How does a small protein grip a surface where oily side chains sit beside charged ones? It has to cover the first kind without stranding the second away from water. That is the problem posed by our target, a PRELI/MSF1 domain-containing protein from Agaricomycotina.

Target sequence: MRFYSQSFLYDDPWSIVSYAFFMRYPNPLASHILSCDVISRIVNPSGTLSTTRLILKTGALPRWAPRGIVSRAESWVIEESEVDPTGRVVRCTTRNLDHVKVLHVEERIVFQGTDDGKTFQNTEAFFVSNFGWGLTKKIETHGLARFKANIQRSRQGFSMILDLIRQSRMRPMALGTSHSYTPSQYIPSSSDSRPSSEQSEVRTQESNAIGSWLSLKSWRRLP

Starting 64-residue minibinder: DEEENVLFLFHLYLADSFFFSPEFVEEAFETFEKYMKEKGFSPEEIKRLMKILKKFYEELKELQ

Predicted structure:
Amino acid sequence: MRFYSQSFLYDDPWSIVSYAFFMRYPNPLASHILSCDVISRIVNPSGTLSTTRLILKTGALPRWAPRGIVSRAESWVIEESEVDPTGRVVRCTTRNLDHVKVLHVEERIVFQGTDDGKTFQNTEAFFVSNFGWGLTKKIETHGLARFKANIQRSRQGFSMILDLIRQSRMRPMALGTSHSYTPSQYIPSSSDSRPSSEQSEVRTQESNAIGSWLSLKSWRRLP
Amino acid sequence: DEEENVLFLFHLYLADSFFFSPEFVEEAFETFEKYMKEKGFSPEEIKRLMKILKKFYEELKELQ
Repeated sequence: MRFYSQSFLYDDPWSIVSYAFFMRYPNPLASHILSCDVISRIVNPSGTLSTTRLILKTGALPRWAPRGIVSRAESWVIEESEVDPTGRVVRCTTRNLDHVKVLHVEERIVFQGTDDGKTFQNTEAFFVSNFGWGLTKKIETHGLARFKANIQRSRQGFSMILDLIRQSRMRPMALGTSHSYTPSQYIPSSSDSRPSSEQSEVRTQESNAIGSWLSLKSWRRLP
Repeated sequence: DEEENVLFLFHLYLADSFFFSPEFVEEAFETFEKYMKEKGFSPEEIKRLMKILKKFYEELKELQ
């Protein structure tokens, strides 16, 4: 078994990061994701939202892999998540449904809102092969290496989604609440020493926010 | 607060869908109305919130 763990702190509020997480596919920087479909969504009595998504992924086999180790390059993945806006937490687990004996990959992600209005992410992943023939460690090591490379690209894509949400001022609109929104500046080369202390305020713009949200959805439908 | 949570979850519920069938949207409204009743919202609060949710959906339809 191989294990991966990483933590990250976003300056954005939990609600924005949560939106970006669920809207992260399709994404040009995540081209290995071929499709993503909601197959179940339930509002629980506890006030949480439970979602199951079915994702189709593709990936290249390593050169040392025997030909025919899998019948096709595509793999179905199931994603199960729970959003708790009271606790400001998202818990998400993904696991592959295809090629499990060759390599089983389970990913666990938590997004937790912090007291200072930021968002903490923890990601854990497990890589287990039951293929045998002395290839178990090679397969697990390859899976881990590919996961690390995909995470780096996925983080870039996630950052783009966050930028689009900031620029569009798309937020979980308080339908029936009034919030002023101060335009955020686009800074393409922000190298800096500036401490990013964000306000935990909810910011809204009514009809313009809806238009911006639809522009973000058009991005998600890229052909 | 619970009202903000309802609004946030409804927005997320619709934001994560590539398309809206009339049946999907009707089920979403029924789901959230039922949830608000179970959480003890007053009939006046539910009526007001349902109007807000329907207005949001109507604005989405105009942008499609």

None of these binders has been made or assayed; every structure and binding effect is a prediction. Each round alters the parent sequence, the best design so far, and only improvements are kept.

## Round 1: F8S, Q64S

Binder Phe8, in helix 1, rests on target Trp14, Ser15 and Pro85; terminal Gln64 grazes target Leu214. Is it true that F8S with Q64S impairs recognition?

Not true; predicted recognition holds about steady, and the parent sequence stays. Ser8 keeps only Pro85, but the binder shifts and its Leu9 gains target Gly47 and Thr48, perhaps compensating.

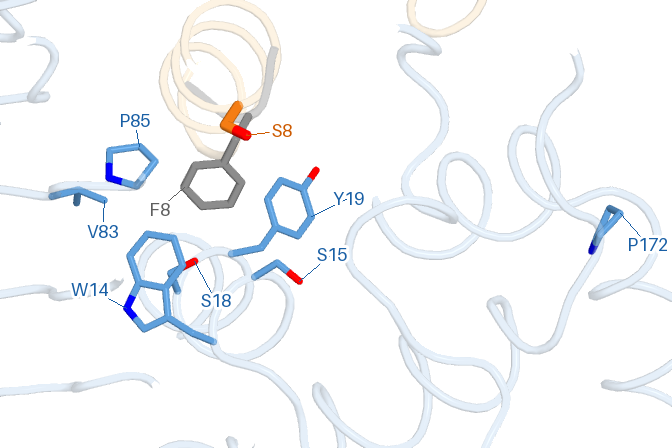
F8S near target Trp14 and Pro85, with the old side chain gray, the new orange and target residues blue. Only one of the repeated predictions is pictured each time, with dashes for its possible hydrogen bonds; some don't hold up in repeat predictions, and the text doesn't count them.

## Round 2: L14W, I52W

Binder Leu14 makes a backbone hydrogen bond with target Lys217; Ile52, in helix 3, has no steady partner. Would ordering L14W with I52W get us a better binder?

No, a worse one is predicted. The bond survives, and Trp52 reaches target Met173 while binder His11 loses it, so the added bulk may merely displace another contact.

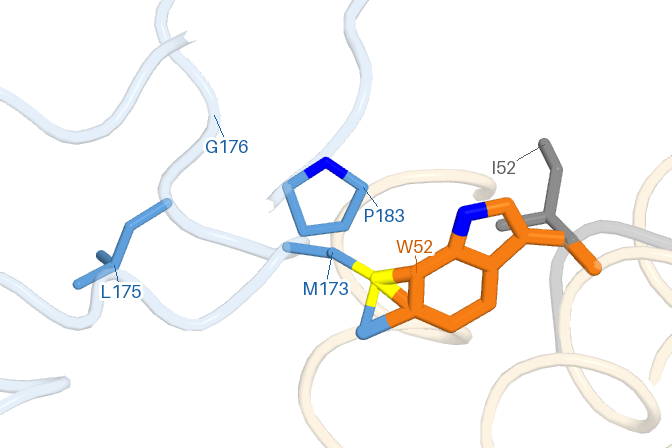
I52W near target Met173 and Leu175.

## Round 3: L12W, I52Y

Binder Leu12, in helix 1, nestles among target Tyr19, Phe22, Leu49 and Val83. With L12W and I52Y, does binding tighten or loosen?

It loosens greatly, as modelled. Tyr52 finds no partner. Trp12 adds target Ser18, but binder Tyr13 loses its backbone hydrogen bond with target Arg41, suggesting that the large ring pushes the helix out of place.

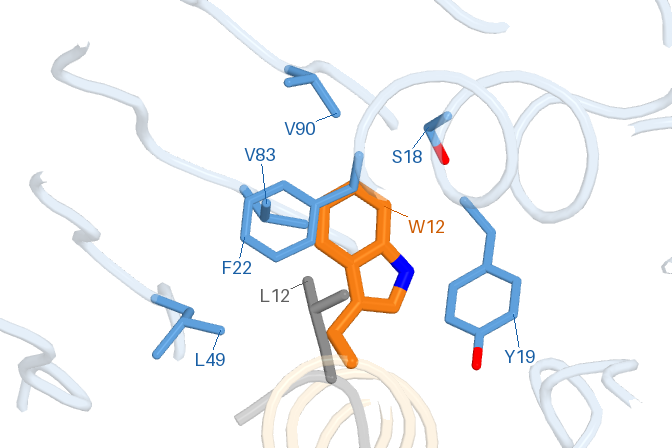
L12W among target Tyr19, Phe22 and Val83.

## Round 4: L12P, L53H

Now L12P alters that same nestled leucine, and L53H a helix 3 residue without steady target contact. Does this variant bind less well than the parent sequence?

Yes, far less well by prediction, and no reliable bound arrangement emerges. Proline lacks the backbone NH that a helix needs and probably distorts helix 1.

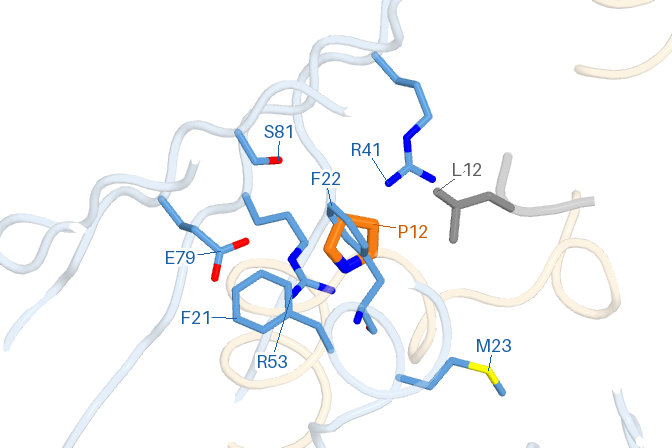
L12P, overlaid on the earlier pose, near target Phe22 and Arg41.

## Round 5: F8G, L12K, F56A

Imagine F8G and L12K on the helix face covering target Trp14 and Tyr19, plus F56A away from the interface. How would affinity compare?

Predicted affinity is far lower, and the binder's placement is uncertain. Lysine probably brings charge into an oily hollow, while glycine may weaken the helix.

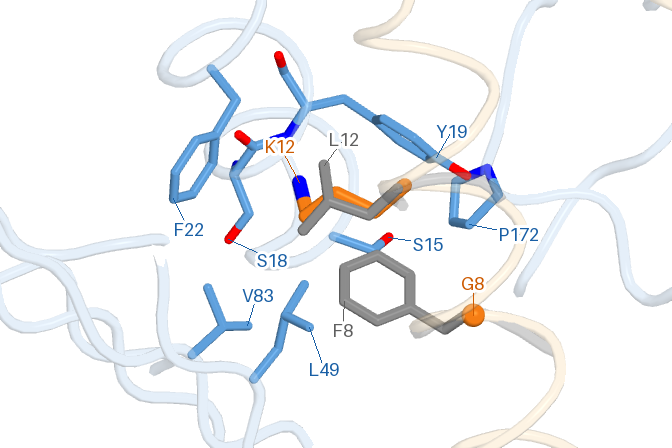
L12K and F8G, overlaid on the earlier pose, near target Tyr19 and Val83.

## Round 6: F18Y, I52F

Binder Phe18, in a loop, lies against target Pro26 and Arg220. What does F18Y with I52F do to affinity?

It leaves computed affinity about unchanged, so neither is kept. Tyr18 loses both partners, while Phe52 gains target Met173 and binder Phe20 gains target Val38, possibly an even trade.

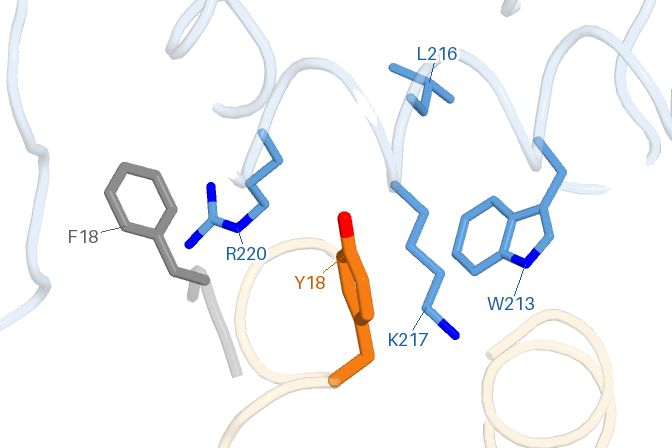
F18Y near target Lys217 and Arg220, with the old binder overlaid on the new pose.

## Round 7: L12Y, I52L

L12Y replaces the leucine in the target's oily hollow, and I52L an isoleucine outside the interface. Recognition would suffer: true?

True, according to the prediction. Tyr12 hydrogen-bonds to target Ser18 but gives up Phe22 and Leu49. The new bond seemingly cannot repay the lost packing.

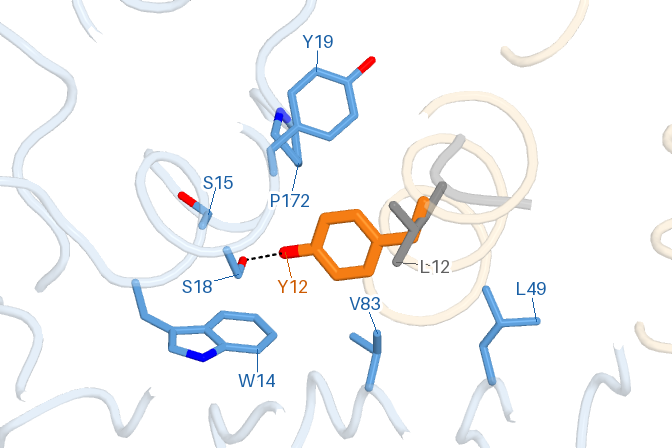
L12Y near target Ser18, Tyr19 and Val83.

## Round 8: Y13Q, L14V

Binder Tyr13 leans on target Arg41, Val43 and Leu49, and both it and Leu14 make backbone hydrogen bonds across the interface. Would Y13Q with L14V buy us a better binder?

No, we should expect a worse one. Both bonds disappear and Gln13 touches only Arg41, suggesting that glutamine cannot replace the ring's broad surface.

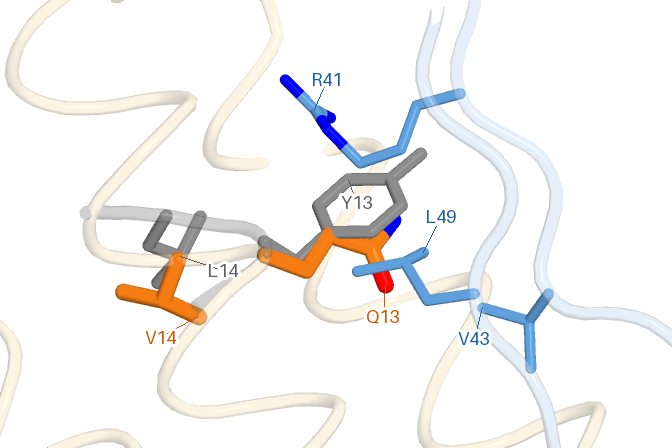
Y13Q and L14V near target Arg41, Val43 and Leu49.

## Round 9: T31F, Y35K

In binder helix 2, Thr31 and Tyr35 meet target Val43, and Tyr35 also meets target Gly47. Do T31F and Y35K tighten or loosen binding?

They loosen predicted binding sharply, leaving no dependable pose. Crowding the valine while putting a charge beside it is a plausible cause.

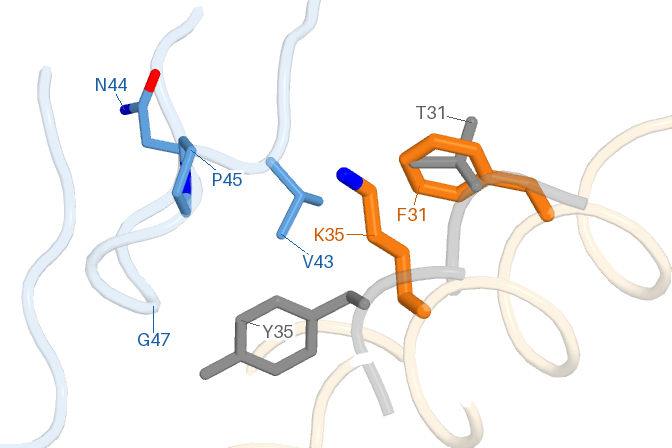
Y35K and T31F near target Val43 and Gly47.

## Round 10: H11W, Y13D, K39T

Binder His11 contacts target Met173, Tyr13 holds target Arg41, and Lys39 brushes target Pro45. Does a variant with H11W, Y13D and K39T bind less well?

Yes, much less well in the model, which cannot place it reliably. Aspartate might seem a natural partner for arginine, but losing the tyrosine ring may cost more.

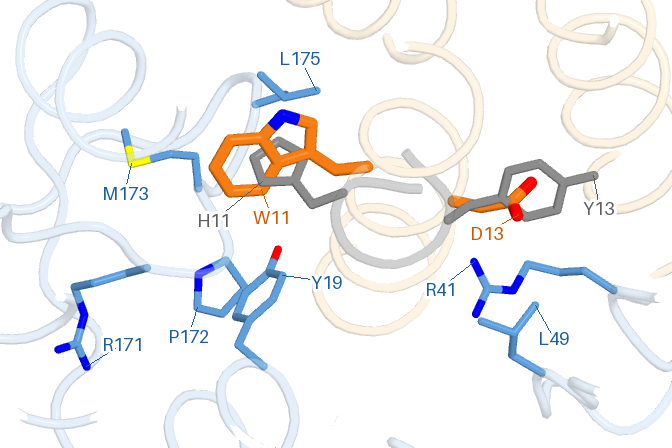
H11W and Y13D, overlaid on the earlier pose, near target Arg41 and Met173.

## Round 11: N5I, Y35L, L63M

Binder Asn5 hydrogen-bonds to target Thr86, Tyr35 covers target Val43 and Gly47, and Leu63 touches target Ile210 and Leu214. Picture N5I, Y35L and L63M together: how does affinity compare?

Computed affinity is lower. Ile5 loses the bond, Leu35 loses Gly47, and Met63 moves to target Met170. Any of these could contribute.

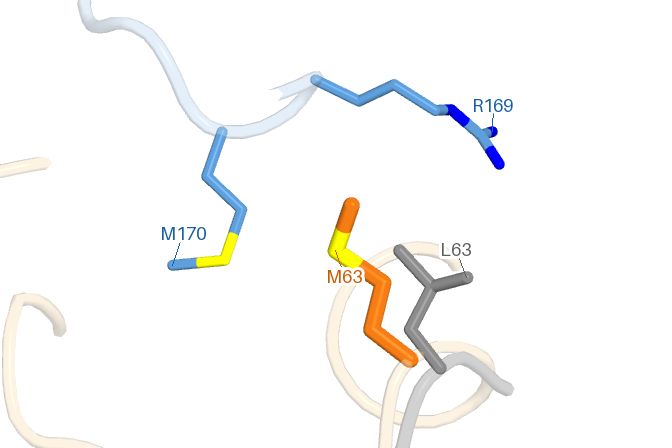
L63M near target Arg169 and Met170, with the old binder overlaid on the new pose.

## Round 12: L9F, I52V

Binder Leu9 touches only target Pro85. What does L9F, with I52V outside the interface, do to affinity?

It lowers predicted affinity. Phe9 adds target Val43, Gly47, Thr48 and Leu49, yet binder Asn5 loses its hydrogen bond and Tyr35 loses Gly47. The ring apparently gains at its neighbours' expense.

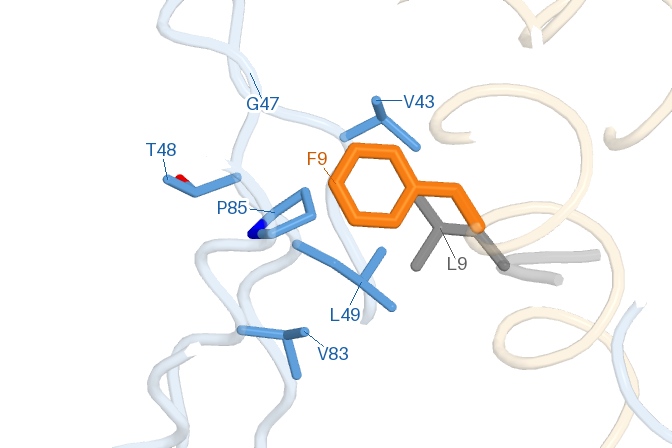
L9F near target Val43, Leu49 and Pro85.

## Round 13: H11K, F18K

H11K and F18K put lysines in place of rings touching target Met173, Pro26 and Arg220. Suppose I claim that this impairs recognition. True?

Not true; predicted recognition improves, and both substitutions enter the parent sequence. The binder shifts, with Lys11 only skimming target Tyr19, and Lys18 target Cys36 and Asp37. Attraction to that aspartate might help, but such faint contacts do not explain the gain.

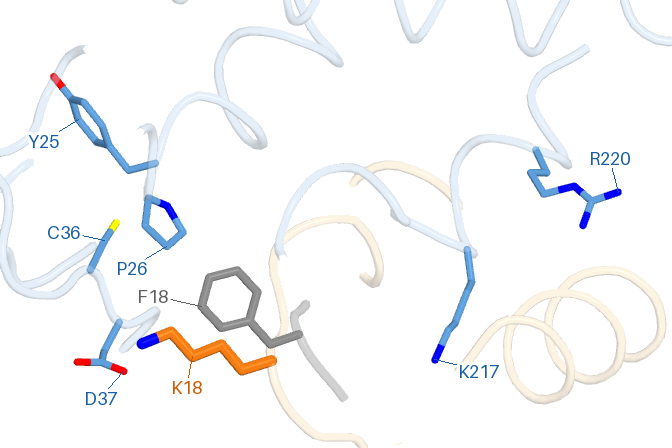
F18K near target Cys36 and Asp37.

## Round 14: F8I, I52Q, F56I

Binder Phe8 still rests on target Trp14, Ser15 and Pro85, while Ile52 and Phe56 lack steady partners. Would ordering F8I, I52Q and F56I give a better binder?

Yes, by prediction, and all three carry forward. Ile8 makes only glancing contact, and the other two remain unengaged. Binder Leu9, Lys11 and Leu63 gain target Gly47, Tyr19 and Leu175 respectively, though Leu12 leaves target Phe22 and Leu49. The benefit may lie in this reseating.

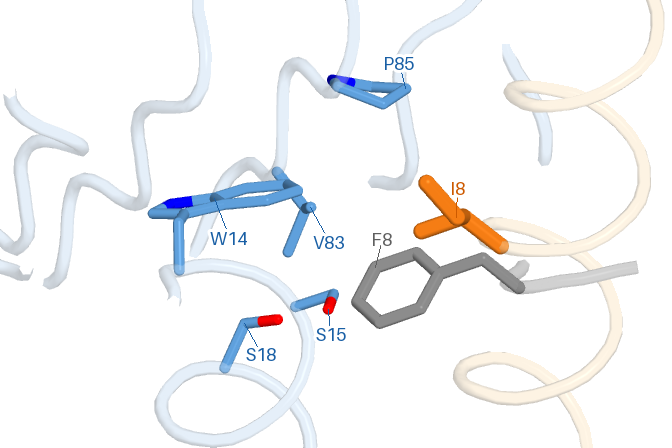
F8I near target Trp14 and Pro85.

## Round 15: N5M, A15L, K39L

Binder Asn5 bonds to target Thr86, loop residue Ala15 meets target Tyr19 and Arg41, and Lys39 grazes target Pro45 and Ser46. With N5M, A15L and K39L, is binding tighter or looser?

Far looser, as computed, with no trustworthy pose. Leucine may not fit where alanine does, and methionine cannot reproduce asparagine's hydrogen bond.

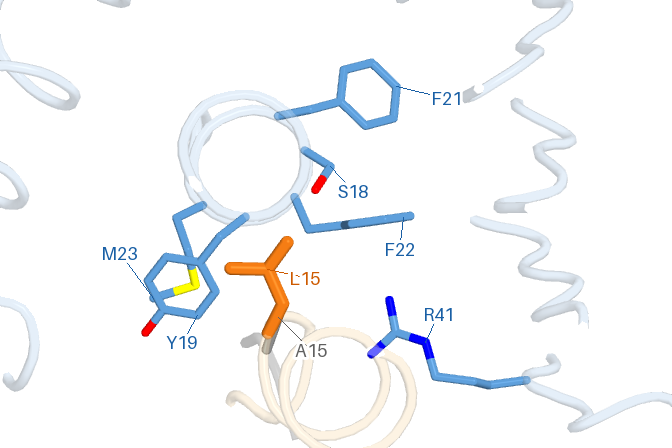
A15L, overlaid on the earlier pose, near target Tyr19 and Phe22.

## Round 16: S17D, L63A

Binder Ser17 lies against target Arg220 and hydrogen-bonds to its backbone; Leu63 touches target Leu175. Does the S17D, L63A variant bind less well than the parent sequence?

No, it is predicted to bind better, and both substitutions stay. Asp17 loses the bond but remains against Arg220, where opposite charges may help. Ala63 just brushes target Met173, and binder Asp16 gains target Val38.

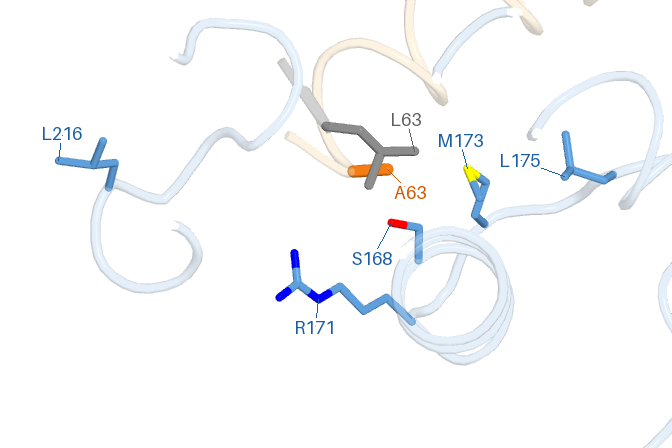
L63A near target Met173 and Leu175.

## Round 17: E38R, K39Q, K55E

Binder Glu38 and Lys55 make no steady target contact, and Lys39 skims target Pro45 and Ser46. Imagine E38R, K39Q and K55E: how would affinity compare?

Modelled affinity falls. Gln39 gains a hydrogen bond to the Pro45 backbone, but binder Leu9 loses target Gly47. The two charge reversals still touch nothing on the target and may act indirectly.

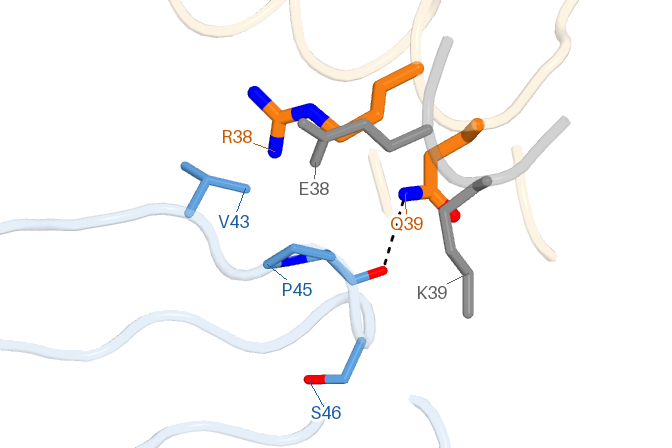
K39Q and E38R near target Pro45 and Ser46.

## Round 18: L12Q, F20Y, A63D

Binder Leu12 now sits against target Ser18, Tyr19 and Val83, Phe20 meets target Arg220, and Ala63 grazes target Met173. What do L12Q, F20Y and A63D do to affinity?

They lower it steeply, by prediction. Gln12 bonds to Ser18 but loses Val83, Tyr20 and Asp63 find no partners, and binder Ala15 leaves target Phe22 and Met23. Polarity again seems ill suited to the hollow.

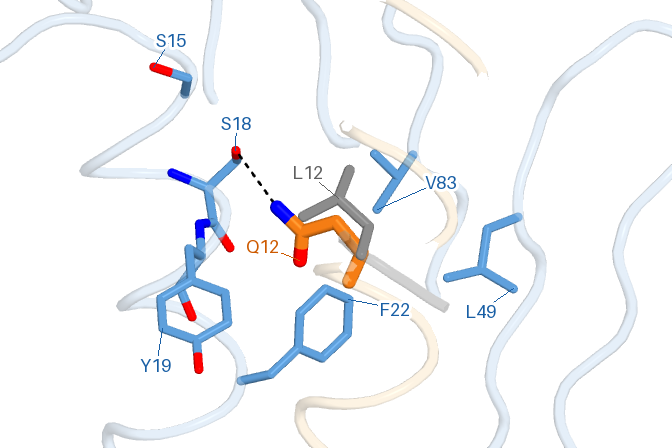
L12Q near target Ser18, Tyr19 and Phe22.

## What the target wants

The best design comes from round 16. It carries F8I, H11K, S17D, F18K, I52Q, F56I and L63A, and is predicted to bind far better than the start.

Final sequence: DEEENVLILFKLYLADDKFFSPEFVEEAFETFEKYMKEKGFSPEEIKRLMKQLKKIYEELKEAQ

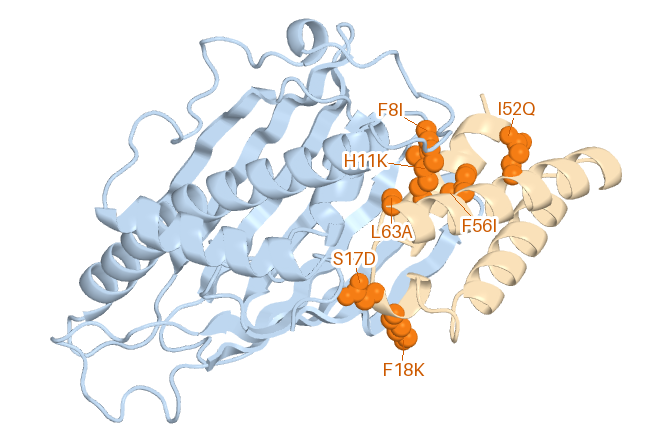
The final complex, with the target pale blue, the binder pale orange and altered side chains as orange spheres.

Every round changes several residues, so lessons about single positions are inferences. The predictions favor a compact hydrophobic centre on the binder: Leu12 against target Tyr19 and Val83, Leu9 against target Gly47, Thr48 and Pro85, and small Ala15 against target Tyr19, Phe22 and Met23. Around it they favor Tyr13 on target Arg41 and Val43, with binder Thr31, Phe32 and Tyr35 also meeting that valine, and Asn5 hydrogen-bonding to target Thr86.

The edges look more forgiving, accepting lysine at binder positions 11 and 18, isoleucine at 8, and aspartate at 17 beside target Arg220. The predictions argue against large rings at 9 or 12, proline or polar side chains at 12, and replacing either tyrosine. An extra contact seems to be worth little if it unseats the others.